Interviewer: The target is a cupin type-2 domain-containing protein from Synechococcales.
Its sequence is: MWKGKEVRPKKIIRLHDEIRSDFYEQSDLSPEGLDWKKPTKKINAEVPKGRLKPMEEISDGFIDEIVNFKGTKRHVIANLGIRKAGTRVGIHVHENDGITFVLKGKGEITDFVEGSERSLNKQGDYYFMPRNVPMSASNLSGSDMTLLDLFVTDISTPLITIIEPGYPGYRNPVL
The starting binder is: MKKFKRIKKFSEEEKGIVAKLRSMYKKIEKRLDELKKTEPDKKEDIERQKDMLEILKELLDRLS

Co-folded model of the target and the binder:
Amino acid sequence: MWKGKEVRPKKIIRLHDEIRSDFYEQSDLSPEGLDWKKPTKKINAEVPKGRLKPMEEISDGFIDEIVNFKGTKRHVIANLGIRKAGTRVGIHVHENDGITFVLKGKGEITDFVEGSERSLNKQGDYYFMPRNVPMSASNLSGSDMTLLDLFVTDISTPLITIIEPGYPGYRNPVL
Amino acid sequence: MKKFKRIKKFSEEEKGIVAKLRSMYKKIEKRLDELKKTEPDKKEDIERQKDMLEILKELLDRLS
């Protein structure tokens, strides 16, 4: 899948805008048995607050490295961006585990993960983005927040699948 | 291989971000060790997070 330094970032960007719902018809459900492939506007039976708006990109592929870890190759990708005040990402699923680092800002990020208590994350905090679980994140503060999204991935999987209708990147998968 | 996949070296802004990541990882690692004691039913999630941080540490150590 990954074939070179400069080609991979462009492909990741394109996959970022696409939904691959039928991918999950062929894979395991989340550990909690959730059917994340269904379109939804709720997490834990609640509509997350915040205006739907993608994070502003500062640096896609800020980290983009292949490492050997415990005998297995891993692709490590980190994307740097700004979650504007009052906004949230659409409900989505990551096919690989991720961690978001809250690098800068005077407010907090409210993290929504299906099956988990929401968390509030200030500058210097982090939150876990478990794979195959619907999630969202809101900046309900008055301050823009700079975030780094870190993923440790298999080479062939997309970073994000949007499952909320009306959010950029929500569309039928193209295989 | 040893550098970020960019044409040029880290900008001053990017160097600052790497420094922040180095500072944060130590605090996060300690926090995960504490959570492992107080939230044993989340042990697998915590171990996955620790693995991700160890990978990040290895990368940061290789970047000069």
All structures and binding outcomes discussed here are computed, not measured: they are predictions from a structure prediction model, presumably reasonable guesses. The first variant pairs Arg31Tyr with Leu32Lys, both on the binder's helix 1. How does it compare with the start?

Designer: It ranks worse, so the start remains the running best. Arg31 had a salt bridge with the target's Asp125 and packed on its Tyr126; Tyr31 keeps neither. Leu32 only grazed Tyr126, and Lys32 holds nothing steadily. The likely cost is the lost charge pairing with Asp125, though the two mutations aren't separated.

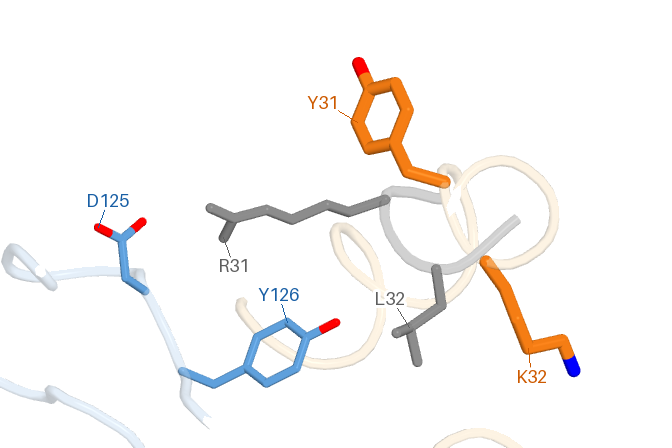
Arg31Tyr and Leu32Lys near target residues Asp125 and Tyr126, with the old side chains gray, the new ones orange and the target's residues blue. These views use one predicted model apiece and draw its polar contacts as dashes; only those that persist from model to model count as bonds in the text.

Interviewer: Next, Ile17Asn and Leu21Gln, also on helix 1. What happens?

Designer: Predicted affinity falls sharply, and the mutations are dropped. Ile17 had packed on target Phe62 and Leu80, Leu21 on Phe101 and Leu148. Asn17 now meets Leu103 instead, Gln21 touches Phe101 and Leu103, and the whole binder shifts in the model. Two polar side chains probably suit this greasy surface poorly.

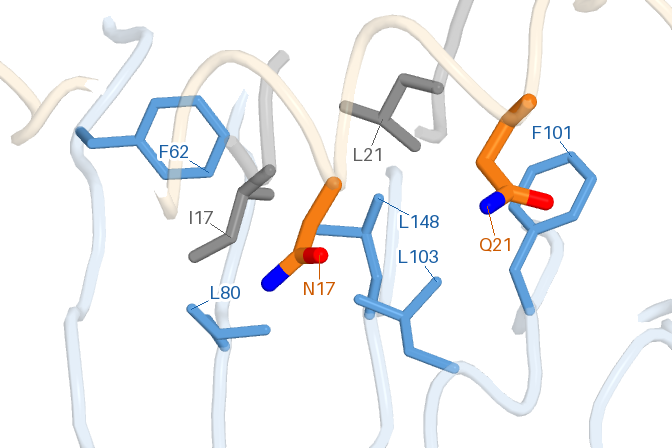
Ile17Asn and Leu21Gln beside target residues Phe62, Leu80, Phe101, Leu103 and Leu148.

Interviewer: What about Lys8Arg, in the loop before helix 1, together with Met52Ile on helix 2?

Designer: This one ranks better and becomes the running best. Ile52 keeps all of Met52's partners on the target: Asp97, Gly98, Ile99 and Val152. Arg8 brushes Ser59, Phe62 and Glu65, where Lys8 had no steady contact. The contacts don't show which mutation helps, or quite why.

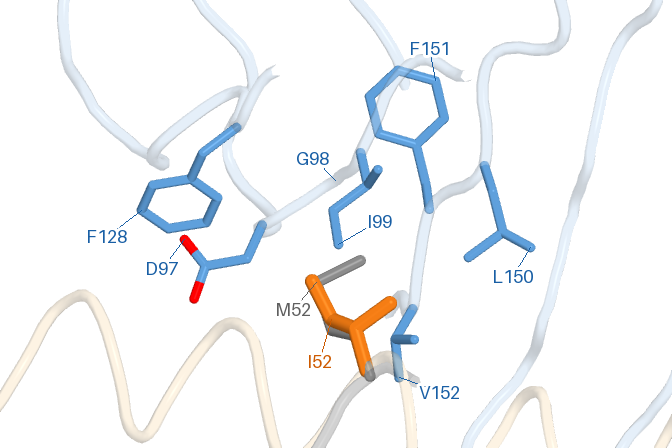
Met52Ile among target residues Asp97, Gly98, Ile99, Phe128, Leu150, Phe151 and Val152.

Interviewer: And Leu63Tyr, near the end of helix 2?

Designer: It is expected to be a stronger binder than the running best, and takes its place. Leu63 had no steady contact with the target. Tyr63 packs on Ile63 of the target and hydrogen-bonds to its Glu65. A side chain both aromatic and polar plausibly suits that mixed pair, and here the mutation stands alone.

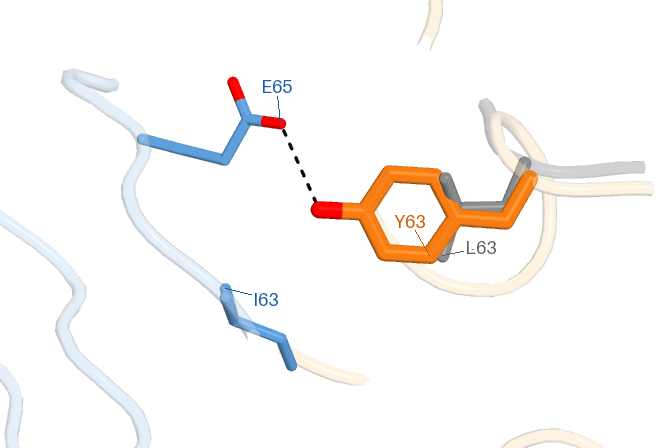
Leu63Tyr with target residues Ile63 and Glu65.

Interviewer: Now Ile28His, in the middle of the helix 1 face.

Designer: It ranks far worse, and the running best stands. Ile28 packed on the target's Phe101 and Tyr126; with His28, the model no longer settles on a dependable placement for the binder. A more polar side chain is probably a poor match for those two aromatics.

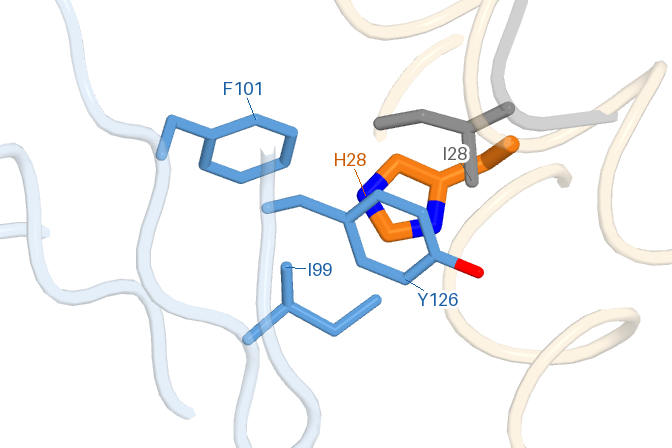
Ile28His, laid onto the earlier design's pose, near target residues Ile99, Phe101 and Tyr126.

Interviewer: How does Ile55Val with Arg62Lys, both on helix 2, fare?

Designer: Nothing much changes in the ranking, so neither mutation is carried forward. Val55 still packs on target Phe69 and Val152, as Ile55 did. Arg62 had only a faint touch on Val67, which Lys62 gives up. Tyr63 also loses its hydrogen bond to Glu65. Val is close to Ile in size and greasiness, which may be why position 55 accepts it.

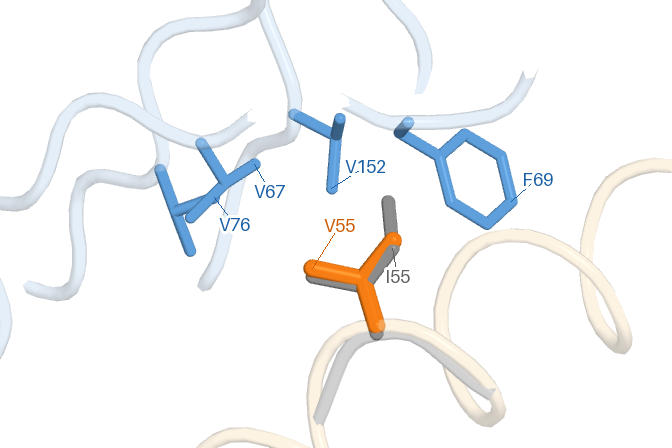
Ile55Val near target residues Val67, Phe69, Val76 and Val152.

Interviewer: Position 28 comes up again, as Ile28Phe, along with Ser11Asn in the loop before helix 1.

Designer: Predicted affinity rises, and this pair joins the running best. Phe28 keeps the contacts with Phe101 and Tyr126 and adds Gly124. Nearby, Lys27 gains a hydrogen bond to the backbone of the target's Gln123. Position 11 has no steady target contact before or after, so the larger aromatic at 28 is the likelier source of the gain, though the pair isn't split.

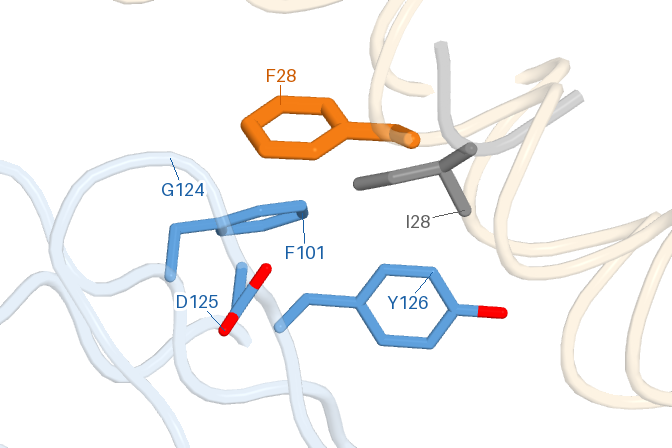
Ile28Phe near target residues Phe101, Gly124, Asp125 and Tyr126.

Interviewer: Then Arg31Asn on helix 1 and Asp51Tyr on helix 2?

Designer: The variant ranks worse and is set aside. In the running best, Arg31 hydrogen-bonds to target Asn121 and the backbone of Tyr126, and pairs with Asp125. Asn31 only packs on Tyr126. Tyr51 still packs on Phe69 and gains a hydrogen bond to Arg74, but gives up Asp51's salt bridge with Lys70. Two charge pairings vanish together, which may explain the drop without saying which matters more.

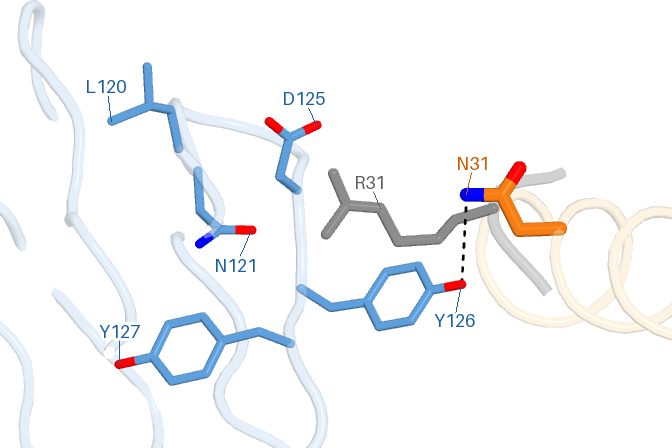
Arg31Asn near target residues Leu120, Asn121, Asp125, Tyr126 and Tyr127.

Interviewer: Glu14Ser on helix 1 and Asp51Leu on helix 2 come next.

Designer: This is expected to be a much weaker binder, so the running best is unchanged. Glu14 packed on target Phe62, while Asp51 packed on Phe69 and paired with Lys70. The model finds no placement it can trust for the variant, so no new contacts can be read. Leu51 cannot pair with Lys70, but Ser14 may be equally to blame.

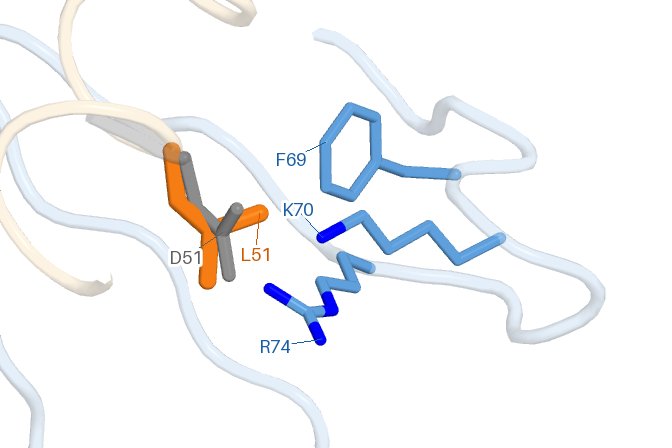
Asp51Leu, laid onto the earlier design's pose, near target residues Phe69, Lys70 and Arg74.

Interviewer: Ile55Phe puts a larger side chain on helix 2. What does that do?

Designer: It drops far down the ranking and is not kept. Ile55 packs on the target's Phe69, Val76 and Val152, and with Phe55 the predicted placement becomes unreliable. Since Val was tolerated here, the site probably lacks room for a bulky ring.

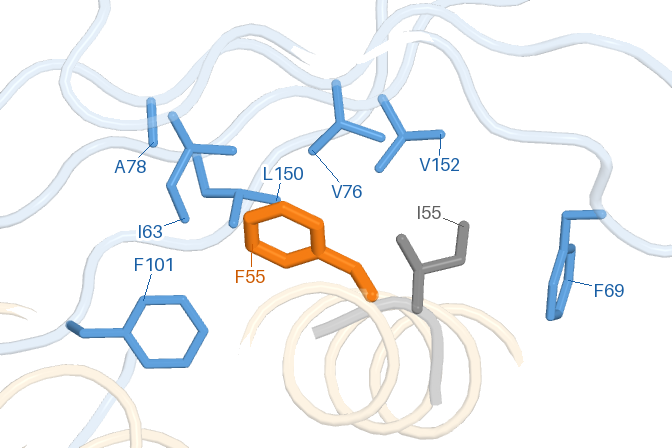
Ile55Phe, laid onto the earlier design's pose, near target residues Ile63, Phe69, Val76, Ala78, Phe101, Leu150 and Val152.

Interviewer: And Arg6Asn, out in the loop before helix 1?

Designer: It ranks level with the running best, which stays as it is. Arg6 only skimmed target Asp64 and Glu65, and Asn6 still skims Glu65. Elsewhere, Arg62 gains a salt bridge with Glu65 while Arg31 loses its own with Asp125. So little rested on Arg6 that a small effect is unsurprising.

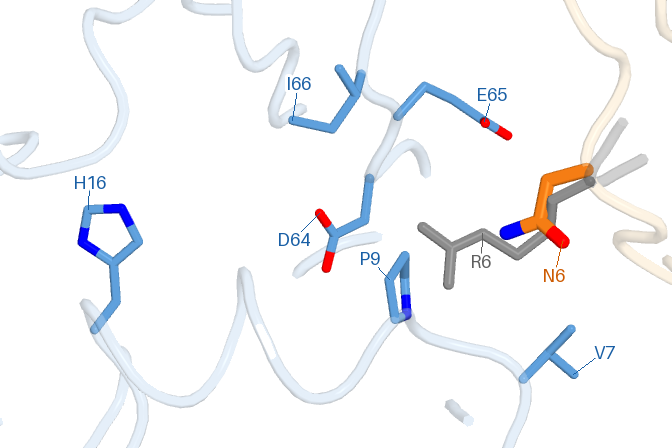
Arg6Asn near target residues Val7, Pro9, His16, Asp64, Glu65 and Ile66.

Interviewer: Leu21Gly returns to the helix 1 face. How does it do?

Designer: Predicted affinity falls a long way, and the mutation is discarded. Leu21 packs on target Phe101, Leu103 and Leu148; Gly21 reaches none of them. Lys27 and Arg31 each lose a hydrogen bond too. With no side chain, Gly probably leaves a hole in the greasy contact.

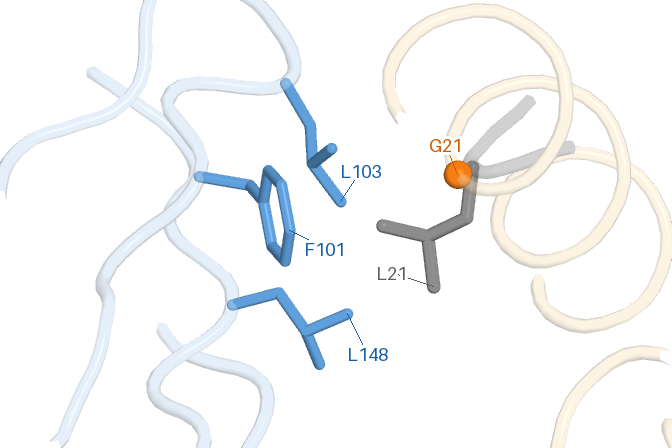
Leu21Gly near target residues Phe101, Leu103 and Leu148.

Interviewer: Glu14Lys on helix 1, paired with Glu47Asp on helix 2?

Designer: The variant ranks far worse, leaving the running best in place. Glu14 packed on Phe62 of the target, and Glu47 barely met Lys70. No reliable placement emerges for the new version. Lys14 reverses a charge, the more drastic of the two mutations, but the contacts cannot settle the cause.

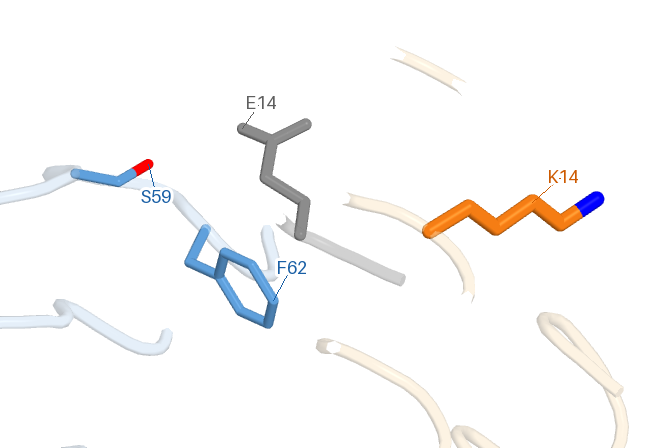
Glu14Lys, laid onto the earlier design's pose, near target residues Ser59 and Phe62.

Interviewer: Phe4Leu, in the loop, with Arg48Ser on helix 2?

Designer: The pair makes no real difference, and the running best is retained. Phe4 packed on target Ile66, and Leu4 has no steady contact. Arg48 had a salt bridge with Asp97 but sat close to Arg131, a like charge. Ser48 hydrogen-bonds to Asp97 and still packs on Phe128. Keeping a link to Asp97 while removing the like charge near Arg131 may balance the losses.

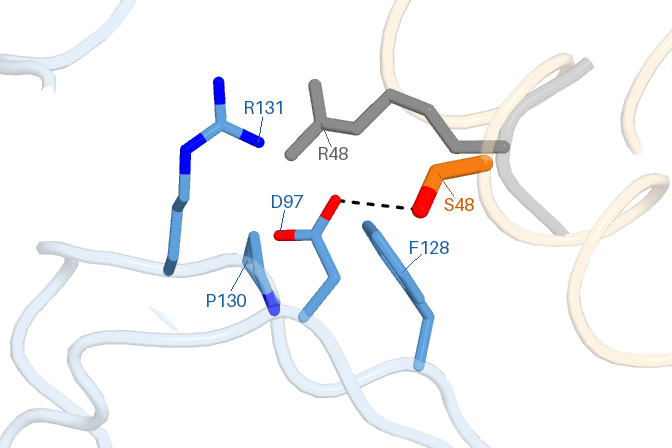
Arg48Ser near target residues Asp97, Phe128, Pro130 and Arg131.

Interviewer: Phe4Tyr comes with Leu35Glu, at the far end of helix 1.

Designer: It ranks worse, so neither is adopted. Tyr4 loses the packing on the target's Ile66, as Leu4 did without harm to the ranking. Leu35 only grazed Tyr126, and Glu35 has no steady contact. Arg31 also loses its links to Asn121 and Asp125. A new negative charge near Asp125 might contribute, but that remains a guess.

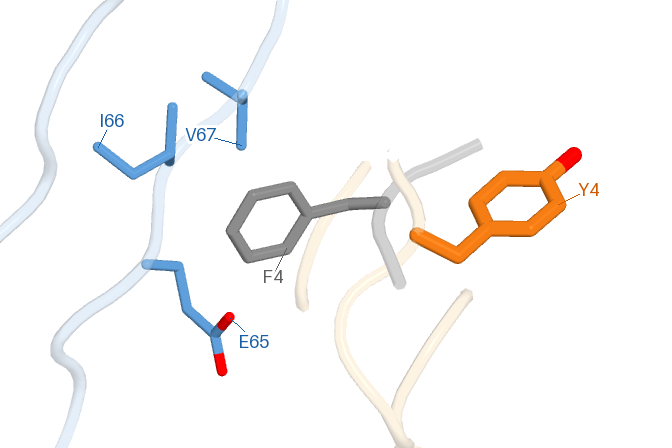
Phe4Tyr near target residues Glu65, Ile66 and Val67.

Interviewer: What if position 14 is aromatic, as in Glu14Phe?

Designer: The ranking hardly moves, and the running best keeps Glu14. Phe14 packs on target Phe62, just as Glu14 does, but Phe10 and Val18 lose their packing there and Arg8 loses its hydrogen bond to that residue's backbone. One aromatic contact probably replaces others rather than adding to them.

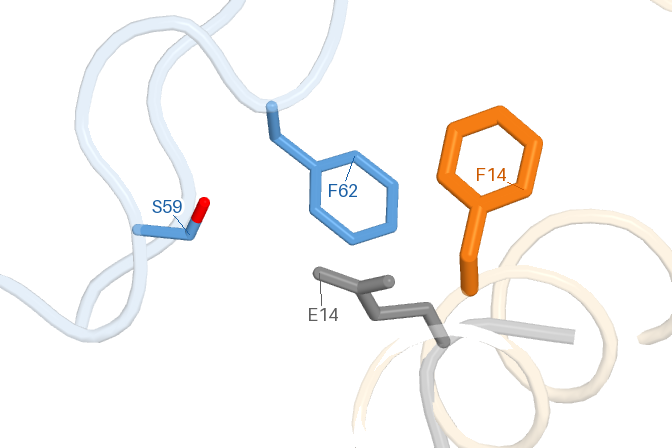
Glu14Phe near target residues Ser59 and Phe62.

Interviewer: Gln49Tyr and Ile52Leu, both on helix 2?

Designer: This is predicted to bind far more weakly, and it goes no further. Gln49 packs on target Ile99, Tyr126 and Phe128 and hydrogen-bonds to Tyr126; Tyr49 keeps only Phe128. Leu52 holds Ile99 and Val152 and gains Phe128, but loses Asp97 and Gly98, and the binder shifts. Tyr49's bulk may be disruptive, though Leu52 shares the doubt.

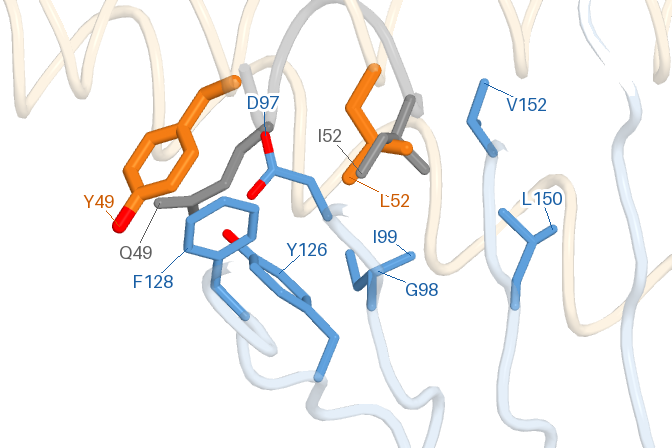
Gln49Tyr and Ile52Leu near target residues Asp97, Gly98, Ile99, Tyr126, Phe128, Leu150 and Val152.

Interviewer: Gln49Trp tests position 49 by itself.

Designer: It ranks far worse, and Gln49 stays. Trp49 finds new partners in the target's Asp97 and Pro130 and keeps Phe128, yet loses Ile99 and Tyr126, including the hydrogen bond. Trp is probably too large to sit where Gln did.

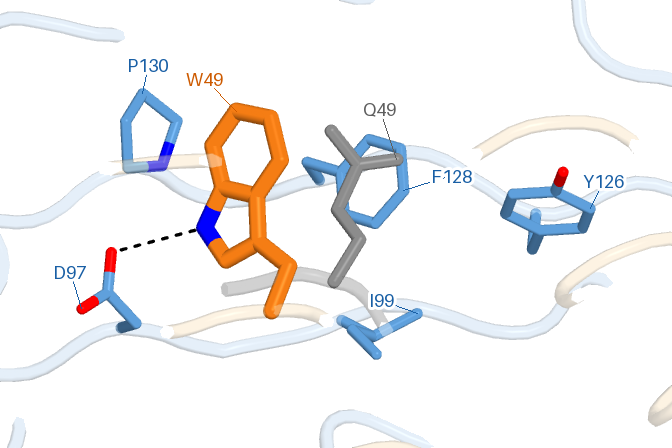
Gln49Trp near target residues Asp97, Ile99, Tyr126, Phe128 and Pro130.

Interviewer: And Phe10Asp, in the loop, with Arg48Lys on helix 2?

Designer: Predicted affinity falls steeply, and the running best holds. Phe10 packed on target Phe62, and Arg48 paired with Asp97; the variant yields no trustworthy placement. Lys48 keeps the positive charge, and even Ser was tolerated there, so suspicion leans towards a charged Asp10 replacing an aromatic. The pair isn't separated, however.

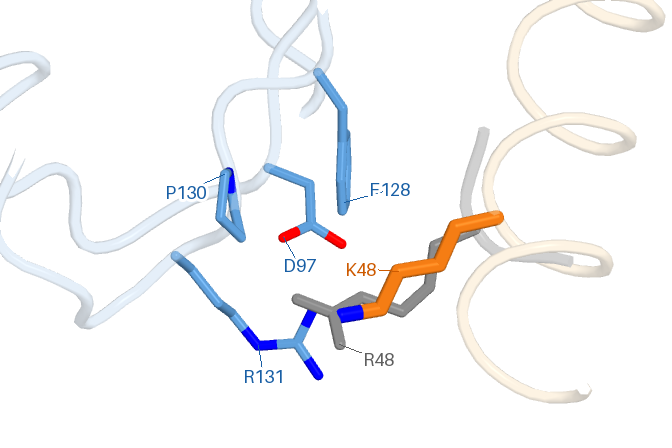
Arg48Lys, laid onto the earlier design's pose, near target residues Asp97, Phe128, Pro130 and Arg131.

Interviewer: That was the last variant. Which design is the overall best?

Designer: It is the one carrying Lys8Arg, Ser11Asn, Ile28Phe, Met52Ile and Leu63Tyr, and it ranks far better than the start.
Its sequence is: MKKFKRIRKFNEEEKGIVAKLRSMYKKFEKRLDELKKTEPDKKEDIERQKDILEILKELLDRYS

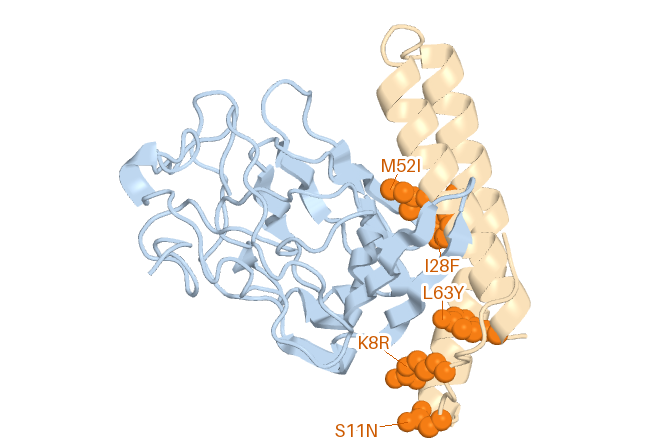
The whole final complex, with the target pale blue, the binder pale orange and the side chains that differ from the start as orange spheres.

Interviewer: So what does this target want from a binder?

Designer: The predictions favor a greasy core on two helices. On helix 1, position 21 needs a sizeable greasy side chain against Phe101, Leu103 and Leu148 of the target: Gly alone ranks far worse, and Gln does too in a pair. Position 17 probably wants the same. Position 28 seems to favor Phe over Ile, with His clearly disfavored.

On helix 2, position 55 suits Ile or Val but not Phe. Position 52 does well with Ile, and position 49 favors Gln over bulky aromatics; Trp shows that by itself, while Tyr was tried only alongside Ile52Leu. Tyr at 63 serves both Ile63 and Glu65 of the target.

Around that core, the predictions favor matching charges: the binder's Arg31 facing Asp125, and its Asp51 facing Lys70. Both rest on paired mutations, so they are leanings. Position 14 accepts Glu or Phe, while Ser and Lys appear only in poorly ranked pairs. Positions 6 and 48 look more forgiving, as does 4, at least towards Leu. What to avoid is polar side chains or gaps in the greasy core, and oversized rings at 49 and 55.